Researcher: The target is a PemK/MazF family toxin from a type II toxin-antitoxin system of Bacillales, and the binder is a nanobody.

Target sequence: MKPGEIYDLYFPFKTPIKPGQEMGKIRPALILAVSSSGTALALSLKITGTGPTSEYPYRIPIFFWRDANLDKPSYVELDTEMPIRIISRQYPRGELKPADFNNVLKEYRKYKLG

Starting nanobody: DVQLVESGGGLVQPGGSLRLSCAASGFPSDFHTLGWFRQAPGKEREFIGAIVWVLGLTYYADSEQGRFTISRDNSKNTLYLQMNSLRPEDTAVYYCAKSARLGRIKKSSSAYAYWGQGTLVTVSS

The predicted pose of the binder on its target:
């Protein structure tokens, strides 16, 4: 795993679960940063096909989504930070172009500083 | 277990400089926010600034006047506060703290789950 790569990751649902309902969903996720402390951890952000709304204001467009091996116009959700364990046998499903990754980093800094 | 230990406090003359250290242990600091606070006698804890460790991204309180700088050393898992042009009103116990959750930087002490015991800074002639 390295920054800018995209993996399919499991995200659990927050809402109450009905009998027979899935407890979560696999979603593409961007690797924003990798731990330098030797803990084998990475920080991920969820990718969605739905643009920003008043309820979800931190969705940032991926302009070169096709080059990133995404199936449709997609957005990075800045407020979906999730630490994950790095697994050496995992292959990314895609990678952001540098322009898109740099834009995500720029917008992520603004989000954190708010 | 998470531990934060401040050091470097002491007596300094007005106009002087001091560097505080906060040694962190018991957690990977990489994705968390660490903050500096101070508490003058008879006052509430006041936010000074914070750092998002993995990005080296710093944020300072609106009242901060450019005299303080936050930095880190990954190899020592240590947070620093460089204080310059010190004034008598900077006299306080200085604390480092670790945020309770990931997300946006928080200015309220209630958003921080782990605290050091503090180091006293006295600015006096």
């Amino acid at each position: 795993m390295k920054p800018g790569e995209i993996y399919d990751l499991y995200f659990p649902f927050k809402t109450p679960i009905k009998p027979g309902q899935e407890m979560g969903k696999i979603r593409p996720a961007l690797i924003l940063a990798v731990s330098s402390s030797g803990t084998a951890l990475a920080l991920s952000l969820k990718i969605t096909g739905t643009g920003p709304t008043s309820e979800y204001p931190y969705r940032i467009p991926i302009f070169f989504w096709r080059d990133a091996n995404l199936d449709k116009p997609s957005y990075v959700e800045l407020d979906t930070e999730m630490p994950i364990r790095i697994i050496s046998r995992q292959y990314p499903r895609g990678e952001l172009k540098p322009a898109d990754f740099n834009n995500v980093l720029k917008e992520y800094r603004k989000y954190k500083l708010g | 277990d998470v531990q934060l230990v401040e050091s470097g406090g002491g007596l300094v003359q007005p106009g002087g400089s001091l560097r505080l250290s906060c040694a962190a242990s018991g957690f990977p600091s990489d994705f968390h926010t660490l903050g500096w606070f101070r508490q003058a006698p008879g006052k509430e804890r006041e936010f000074i600034g914070a750092i998002v460790w993995v990005l080296g991204l710093t944020y300072y309180a609106d009242s901060e006047q450019g005299r303080f700088t936050i930095s880190r050393d990954n190899s020592k898992n240590t947070l620093y506060l460089q204080m310059n042009s010190l004034r008598p009103e900077d006299t306080a116990v200085y604390y480092c703290a670790k945020s309770a959750r990931l997300g946006r930087i928080k200015k309220s002490s209630s958003a921080y789950a782990y605290w050091g015991q503090g180091t006293l800074v006295t600015v006096s002639s």

Where does the nanobody sit?

Modeller: Against a target helix that includes Tyr108 to Leu113, nearby strands carrying Ala33, Leu41 and Leu43, and adjoining loops. Numbering is sequential along each chain, with no antibody scheme. The structures and every change in binding are computed predictions, unconfirmed by measurement.

Researcher: Call the best design so far the template. Do Gly103Lys and Arg104Ile, in CDR3, undermine what it already does well?

Modeller: Yes, predicted binding falls sharply. In the template, the Gly103 backbone hydrogen-bonds to target Lys112, while Arg104 bonds to target Tyr58 and the Tyr111 backbone. The variant has no reliable modelled placement, so its contacts cannot explain the loss.

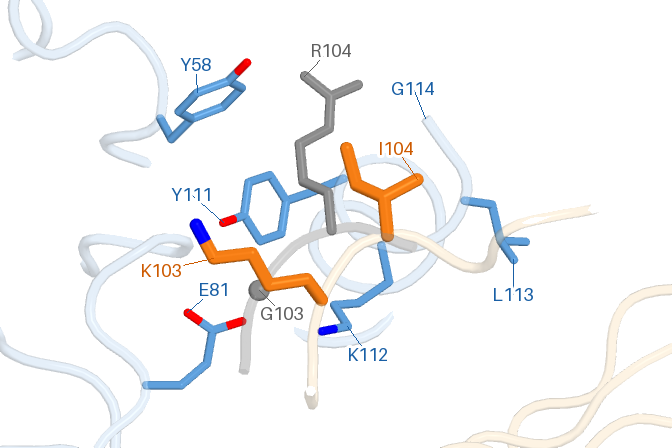
Gly103Lys and Arg104Ile near target Tyr58, Tyr111 and Lys112, with old side chains gray, new ones orange and target residues blue. Each close-up shows one of several predicted models, with close polar atoms joined by dashes; the discussion ignores those that don't recur across predictions.

Researcher: Is the interaction likely to be reinforced by Thr33Val and Leu57Trp?

Modeller: Yes, likely reinforced, and this becomes the template. In CDR2, Leu57 rests on target Arg109; the broader tryptophan covers Tyr108 as well. In CDR1, Val33 grazes target Lys112, where threonine has no lasting contact. Wider coverage of the helix may explain the gain, though the mutations are not separated.

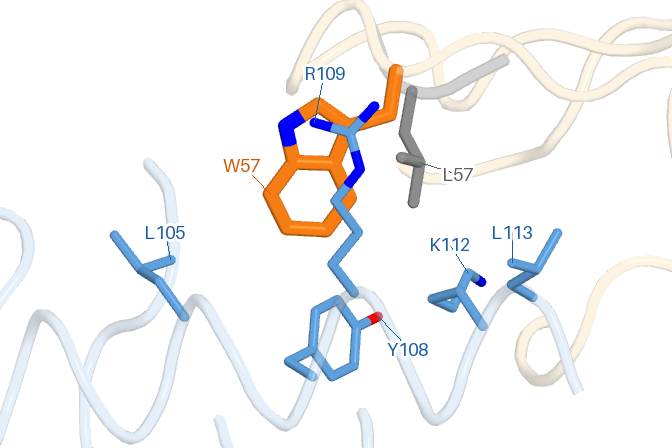
Leu57Trp beside target Tyr108 and Arg109.

Researcher: After Tyr59Phe and Gly103Asn, how well does it bind?

Modeller: Probably about as well as before, so the template stays. Without its hydroxyl, residue 59 loses a bond to the target's Arg109 backbone but lies against Arg109, Lys112 and Leu113. Residue 103 keeps its backbone bond to target Lys112 and drops the one to Glu81. Neither lost bond seems essential.

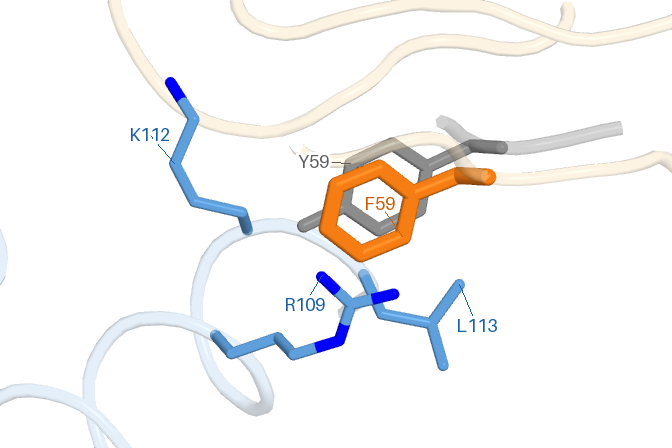
Tyr59Phe beside target Arg109, Lys112 and Leu113.

Researcher: What's the binding outcome of Val54Tyr?

Modeller: A large predicted improvement, which is carried forward. At this CDR2 position, valine touches only target Ala33. Tyrosine reaches target Leu43 and Tyr108 and hydrogen-bonds to Tyr108 and Lys112. A ring with a polar tip appears to suit this junction of hydrophobic strand and partly polar helix. Binder Phe31 also shifts from target Pro83 toward Ala33 and Val34.

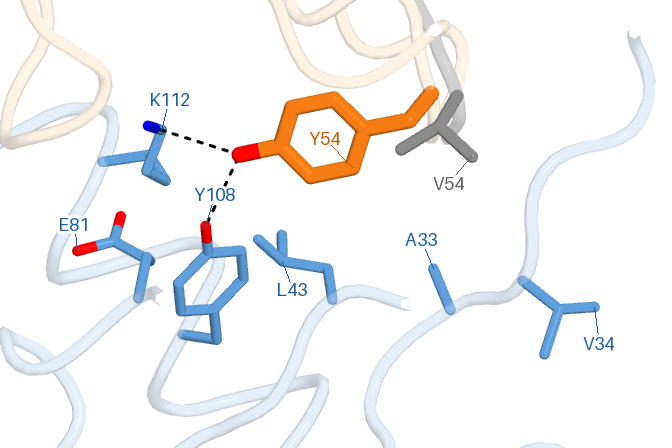
Val54Tyr among target Ala33, Leu43, Tyr108 and Lys112.

Researcher: Does Leu55Pro hurt binding?

Modeller: Yes, it is predicted to hurt badly. Leu55 leans on target Tyr108, whereas proline finds no stable partner, and neighbouring Tyr54 leaves target Leu43. Proline restricts the backbone, so it may distort CDR2 besides removing a hydrophobic contact.

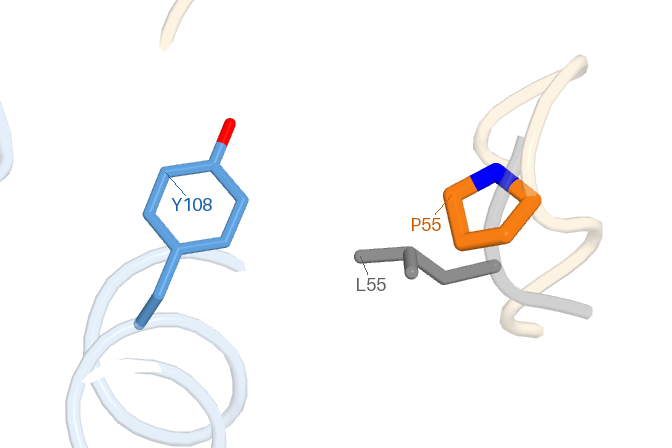
Leu55Pro beside target Tyr108.

Researcher: Is binding diminished in the variant with Gly103Gln and Arg104Asp?

Modeller: Yes, greatly diminished in the prediction. Gln103 bonds to target Glu81 in place of Lys112, and Asp104 loses arginine's contact with target Tyr111. Binder Tyr54 and Ile105 also lose their bonds to Lys112, suggesting that the pair loosens the hold on the end of the helix.

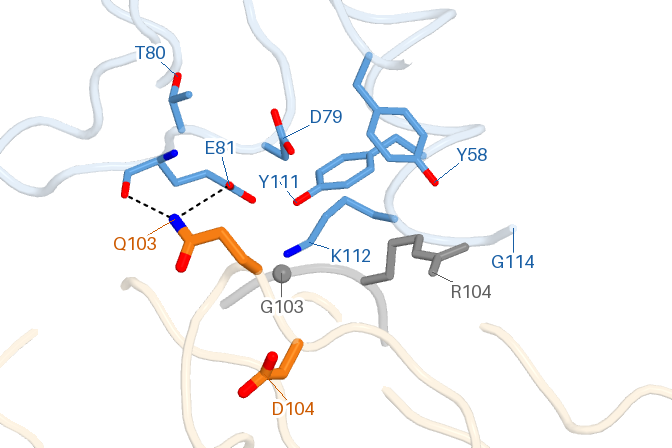
Gly103Gln and Arg104Asp near target Glu81, Tyr111 and Lys112.

Researcher: Does Thr58Gln undermine what the template does well?

Modeller: No, it is expected to keep pace, and the template stays. Either side chain at this CDR2 position merely brushes target Arg109, so there seems little to gain or lose.

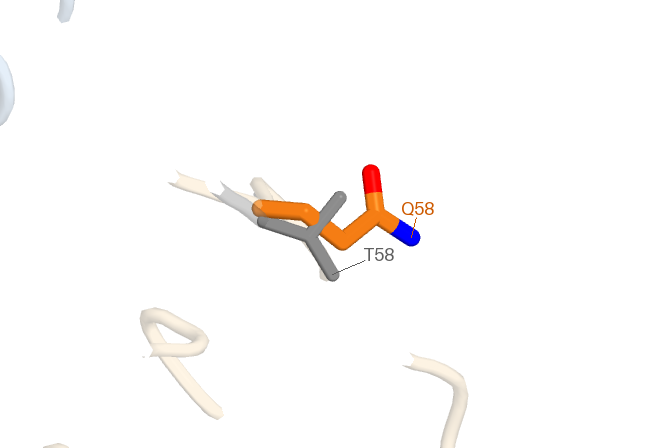
Thr58Gln, with no target residue close enough to draw.

Researcher: Are Tyr54Val and Arg104Pro likely to reinforce the interaction?

Modeller: No, they likely weaken it. Val54 retreats to target Ala33, giving up tyrosine's packing and its bonds to Tyr108 and Lys112. Pro104 still meets target Tyr111 and adds Lys112. The earlier comparison of valine and tyrosine makes position 54 the likelier cause.

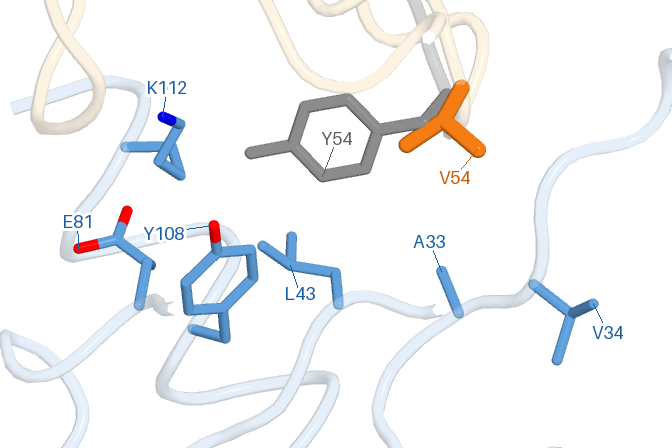
Tyr54Val among target Ala33, Leu43, Tyr108 and Lys112.

Researcher: How well does the nanobody bind after Ser29Arg and Tyr54Asn?

Modeller: Probably far less well. Asn54 only skims target Ala33, Val34 and Ser35; it is polar, but presumably too short to replace tyrosine against the helix. In CDR1, Arg29 loses serine's faint touch on target Leu41, and binder Asp30 loses its bonds to target Ser36. Either mutation could contribute.

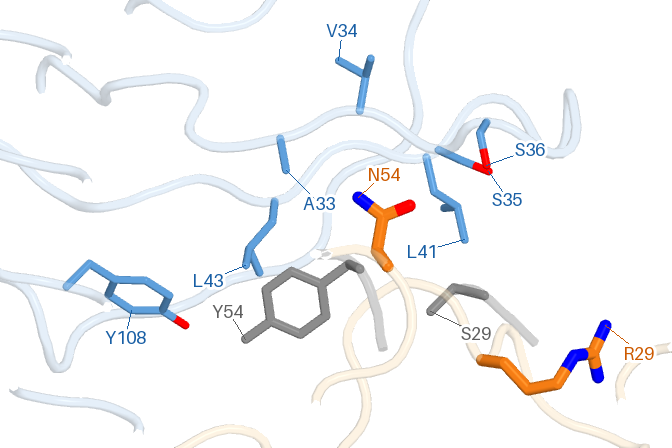
Tyr54Asn and Ser29Arg with target Ala33, Ser35, Leu41 and Tyr108.

Researcher: What's the outcome of Tyr54Leu alone?

Modeller: A large reduction in predicted binding. Leucine settles on target Ala33, without the Leu43 and Tyr108 contacts, and its side chain cannot hydrogen-bond. Hydrophobicity alone appears insufficient here.

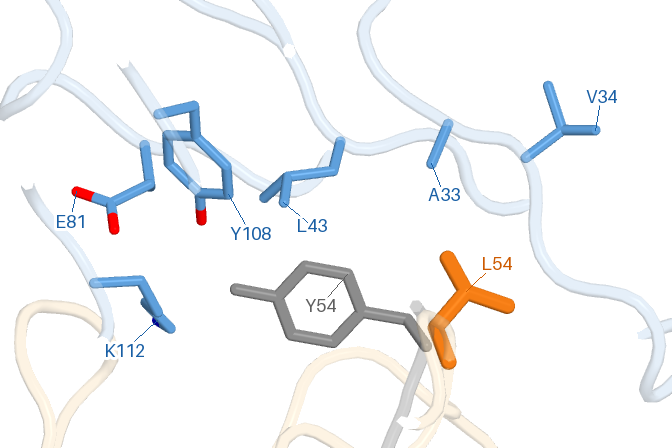
Tyr54Leu among target Ala33, Leu43 and Tyr108.

Researcher: Does Gly103Tyr hurt binding?

Modeller: Yes, modelled binding weakens. The backbone bond to target Lys112 survives and the ring adds contact with Glu81, so the contacts do not explain the result. The loop may prefer glycine's flexibility or small size.

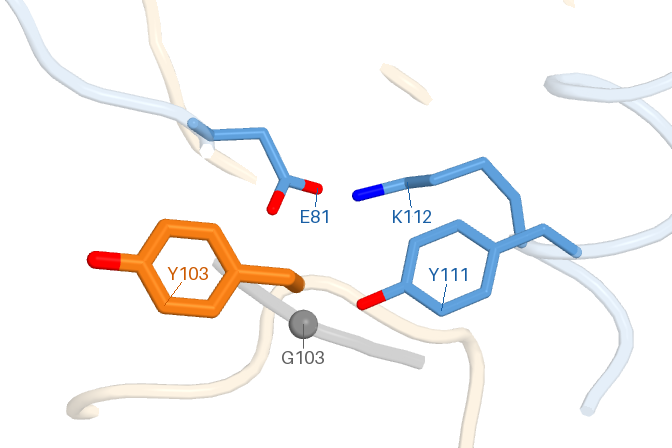
Gly103Tyr near target Glu81, Tyr111 and Lys112.

Researcher: Is binding diminished in the Tyr54Phe variant?

Modeller: Yes, by prediction, though less than with leucine. Phenylalanine keeps target Leu43 and touches Ala33, but loses the Tyr108 contact and the bonds to Tyr108 and Lys112. That suggests both ring and hydroxyl contribute.

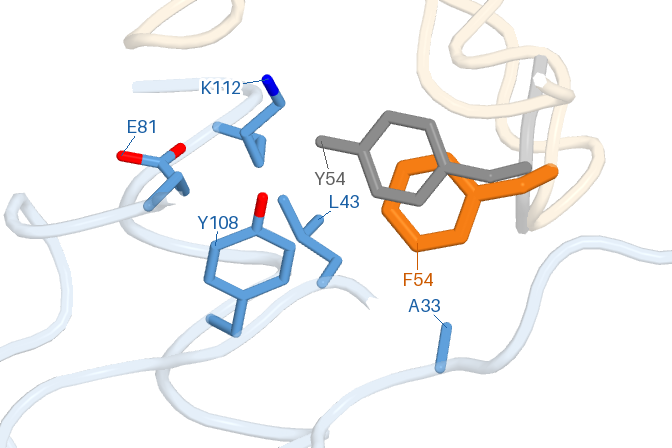
Tyr54Phe among target Ala33, Leu43, Tyr108 and Lys112.

Researcher: Does Arg104Ser undermine the template's hold on the target?

Modeller: No, predicted binding keeps pace, and arginine stays. Serine trades contact with target Tyr111 for Lys112. A long, positively charged side chain is apparently dispensable here.

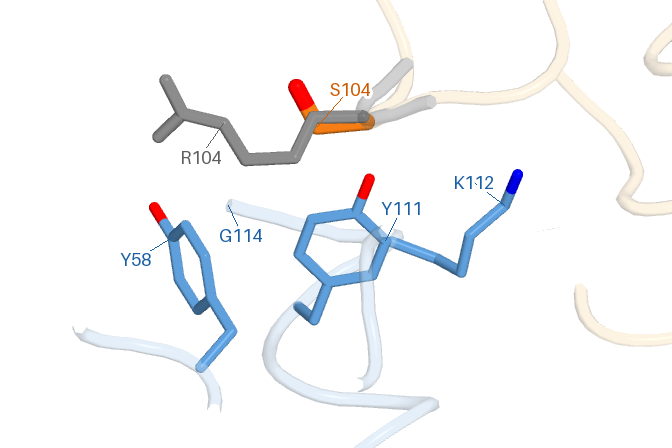
Arg104Ser near target Tyr111 and Lys112.

Researcher: Is the interaction likely to be reinforced by Val33Thr and Leu55Phe?

Modeller: Yes, likely reinforced, and both enter the template. Leu55 meets only target Tyr108, while phenylalanine spans Leu32, Leu105 and Tyr108, a hydrophobic patch suited to a flat ring. Binder Tyr54 rearranges, exchanging its earlier partners for target Ala33 and Val34 and a bond to the Val34 backbone. Binder residue 33 grazes target Lys112 either way, so the contacts point to Phe55, although it is not tested alone.

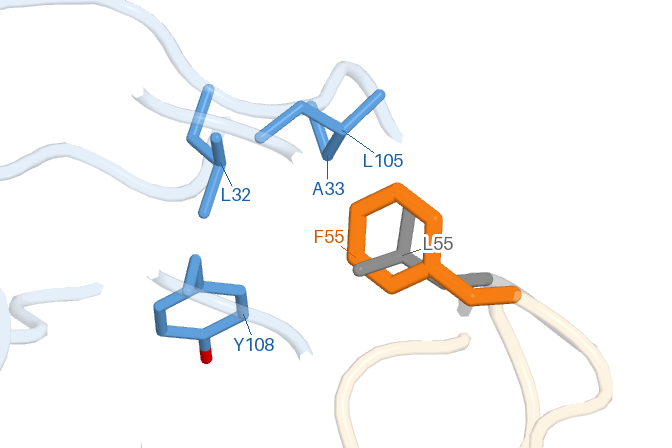
Leu55Phe among target Leu32, Leu105 and Tyr108.

Researcher: After Val52Tyr and Arg104Trp, how well does it bind?

Modeller: Probably much less well. In CDR2, Tyr52 keeps valine's contact with target Lys112 and adds Tyr108. Trp104 lies against target Tyr58, Tyr111 and Lys112, but loses arginine's bonds to Tyr58 and the Tyr111 and Gly114 backbones. Binder Trp57 also leaves target Leu113. Crowding by the larger rings is one possible reason.

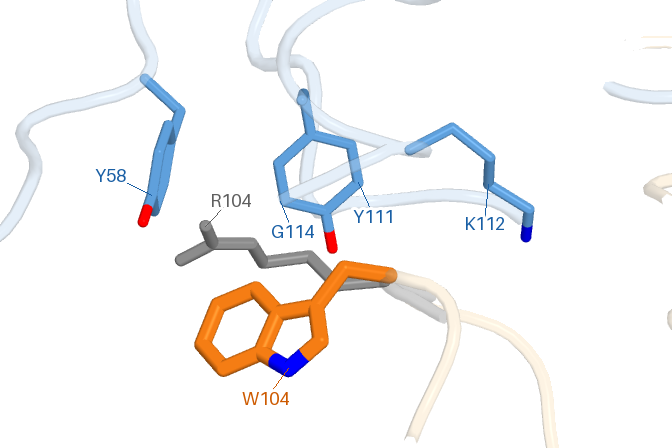
Arg104Trp near target Tyr58, Tyr111, Lys112 and Gly114.

Researcher: What's the binding outcome of Phe31Tyr with Leu102Lys?

Modeller: A large predicted reduction. Phe31, in CDR1, nestles against target Ala33 to Ser35 and Leu41 to Leu43; tyrosine holds none of these contacts, perhaps because burying a hydroxyl there is costly. In CDR3, Lys102 keeps leucine's contact with target Glu81 but loses Pro83, so it may share responsibility.

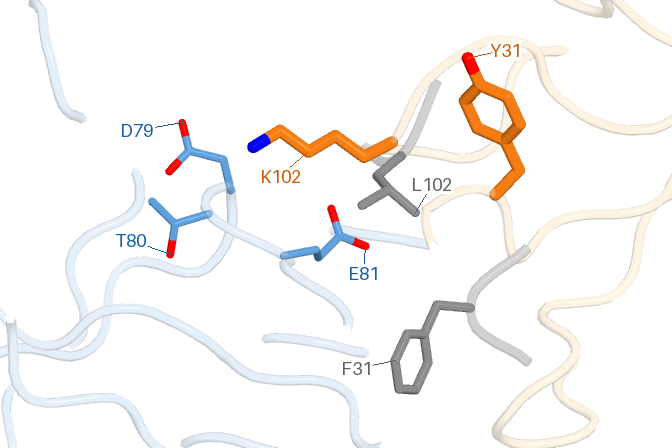
Phe31Tyr and Leu102Lys with target Asp79, Thr80 and Glu81, the old binder laid onto the new pose.

Researcher: Do Tyr54Gly and Arg104Met hurt binding?

Modeller: Yes, severely, according to the prediction. Glycine has no side chain to cover target Ala33 and Val34. Met104 stays on target Tyr111 without arginine's hydrogen bonds. Since serine is tolerated at 104 in the previous template, the missing tyrosine is the stronger suspect.

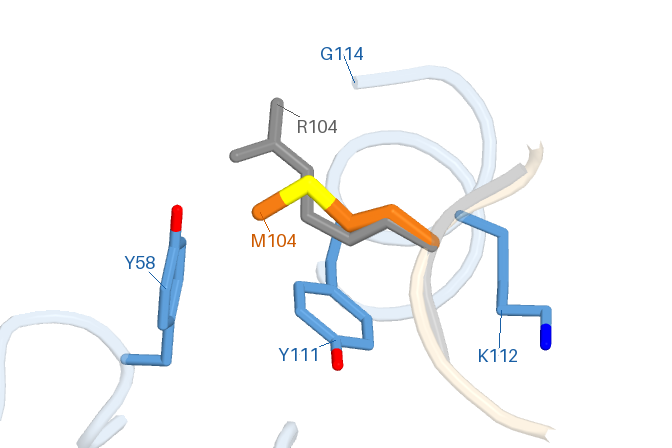
Arg104Met near target Tyr58, Tyr111 and Gly114.

Researcher: Is binding diminished in the Ser29Pro variant?

Modeller: No, it is predicted to be about the same, and the template stays. Ser29 only brushes target Ser35, Ser37, Thr39 and Leu41. Proline gives that up, and binder Asp30 loses a bond to target Ser36, at no evident cost.

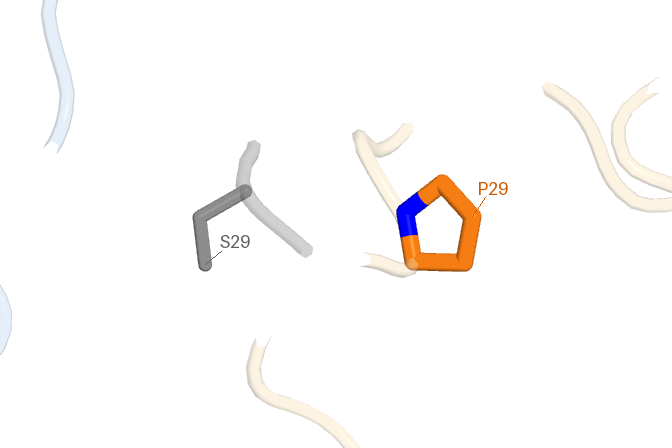
Ser29Pro, the old binder laid onto the new pose, with no target residue near enough to draw.

Researcher: Do Arg104Pro and Ile105Leu undermine what the template does well?

Modeller: No, computed binding keeps pace, though neither is carried forward. Pro104 loses arginine's hydrogen bonds but still rests on target Tyr111. Leu105 preserves isoleucine's backbone-to-backbone bond with target Lys112, a link that either side chain can support and that may matter more.

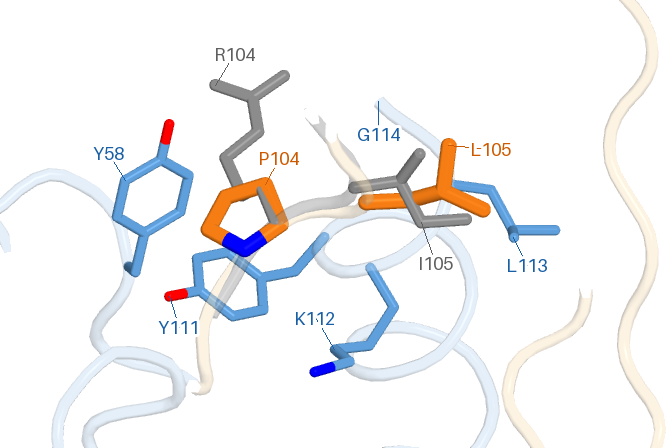
Arg104Pro and Ile105Leu near target Tyr58, Tyr111 and Lys112.

Researcher: Which design ranks best overall?

Modeller: The template carrying Val54Tyr, Leu55Phe and Leu57Trp, with position 33 back at threonine. It is predicted to bind far better than the start, with a confidently modelled interface.

Its sequence: DVQLVESGGGLVQPGGSLRLSCAASGFPSDFHTLGWFRQAPGKEREFIGAIVWYFGWTYYADSEQGRFTISRDNSKNTLYLQMNSLRPEDTAVYYCAKSARLGRIKKSSSAYAYWGQGTLVTVSS

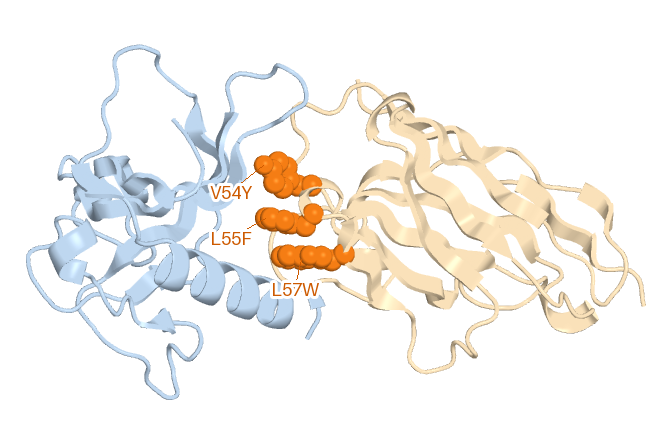
The final complex, target pale blue and binder pale orange, with side chains that differ from the start as orange spheres.

Researcher: What does this target want from a binder?

Modeller: The predictions favor an aromatic CDR2: Tyr54 against target Ala33 and Val34, Phe55 on the patch of Leu32, Leu105 and Tyr108, and Trp57 along the helix. The evidence is clearest at 54, where tyrosine outranks phenylalanine, leucine and valine in direct comparisons.

They also favor keeping Phe31 on the target's hydrophobic strands, and preserving the backbone bonds from binder residues 103 and 105 to target Lys112. Glycine is the safest choice at 103, although asparagine is tolerated in one pairing. Binder positions 29, 58, 59 and 104 accept some substitutions without gain.

They argue against proline at 55, tyrosine at 103 and replacing Tyr54. Changing 103 and 104 together also fares poorly, as do Phe31Tyr with Leu102Lys and Val52Tyr with Arg104Trp, so larger rings are favored only at particular positions.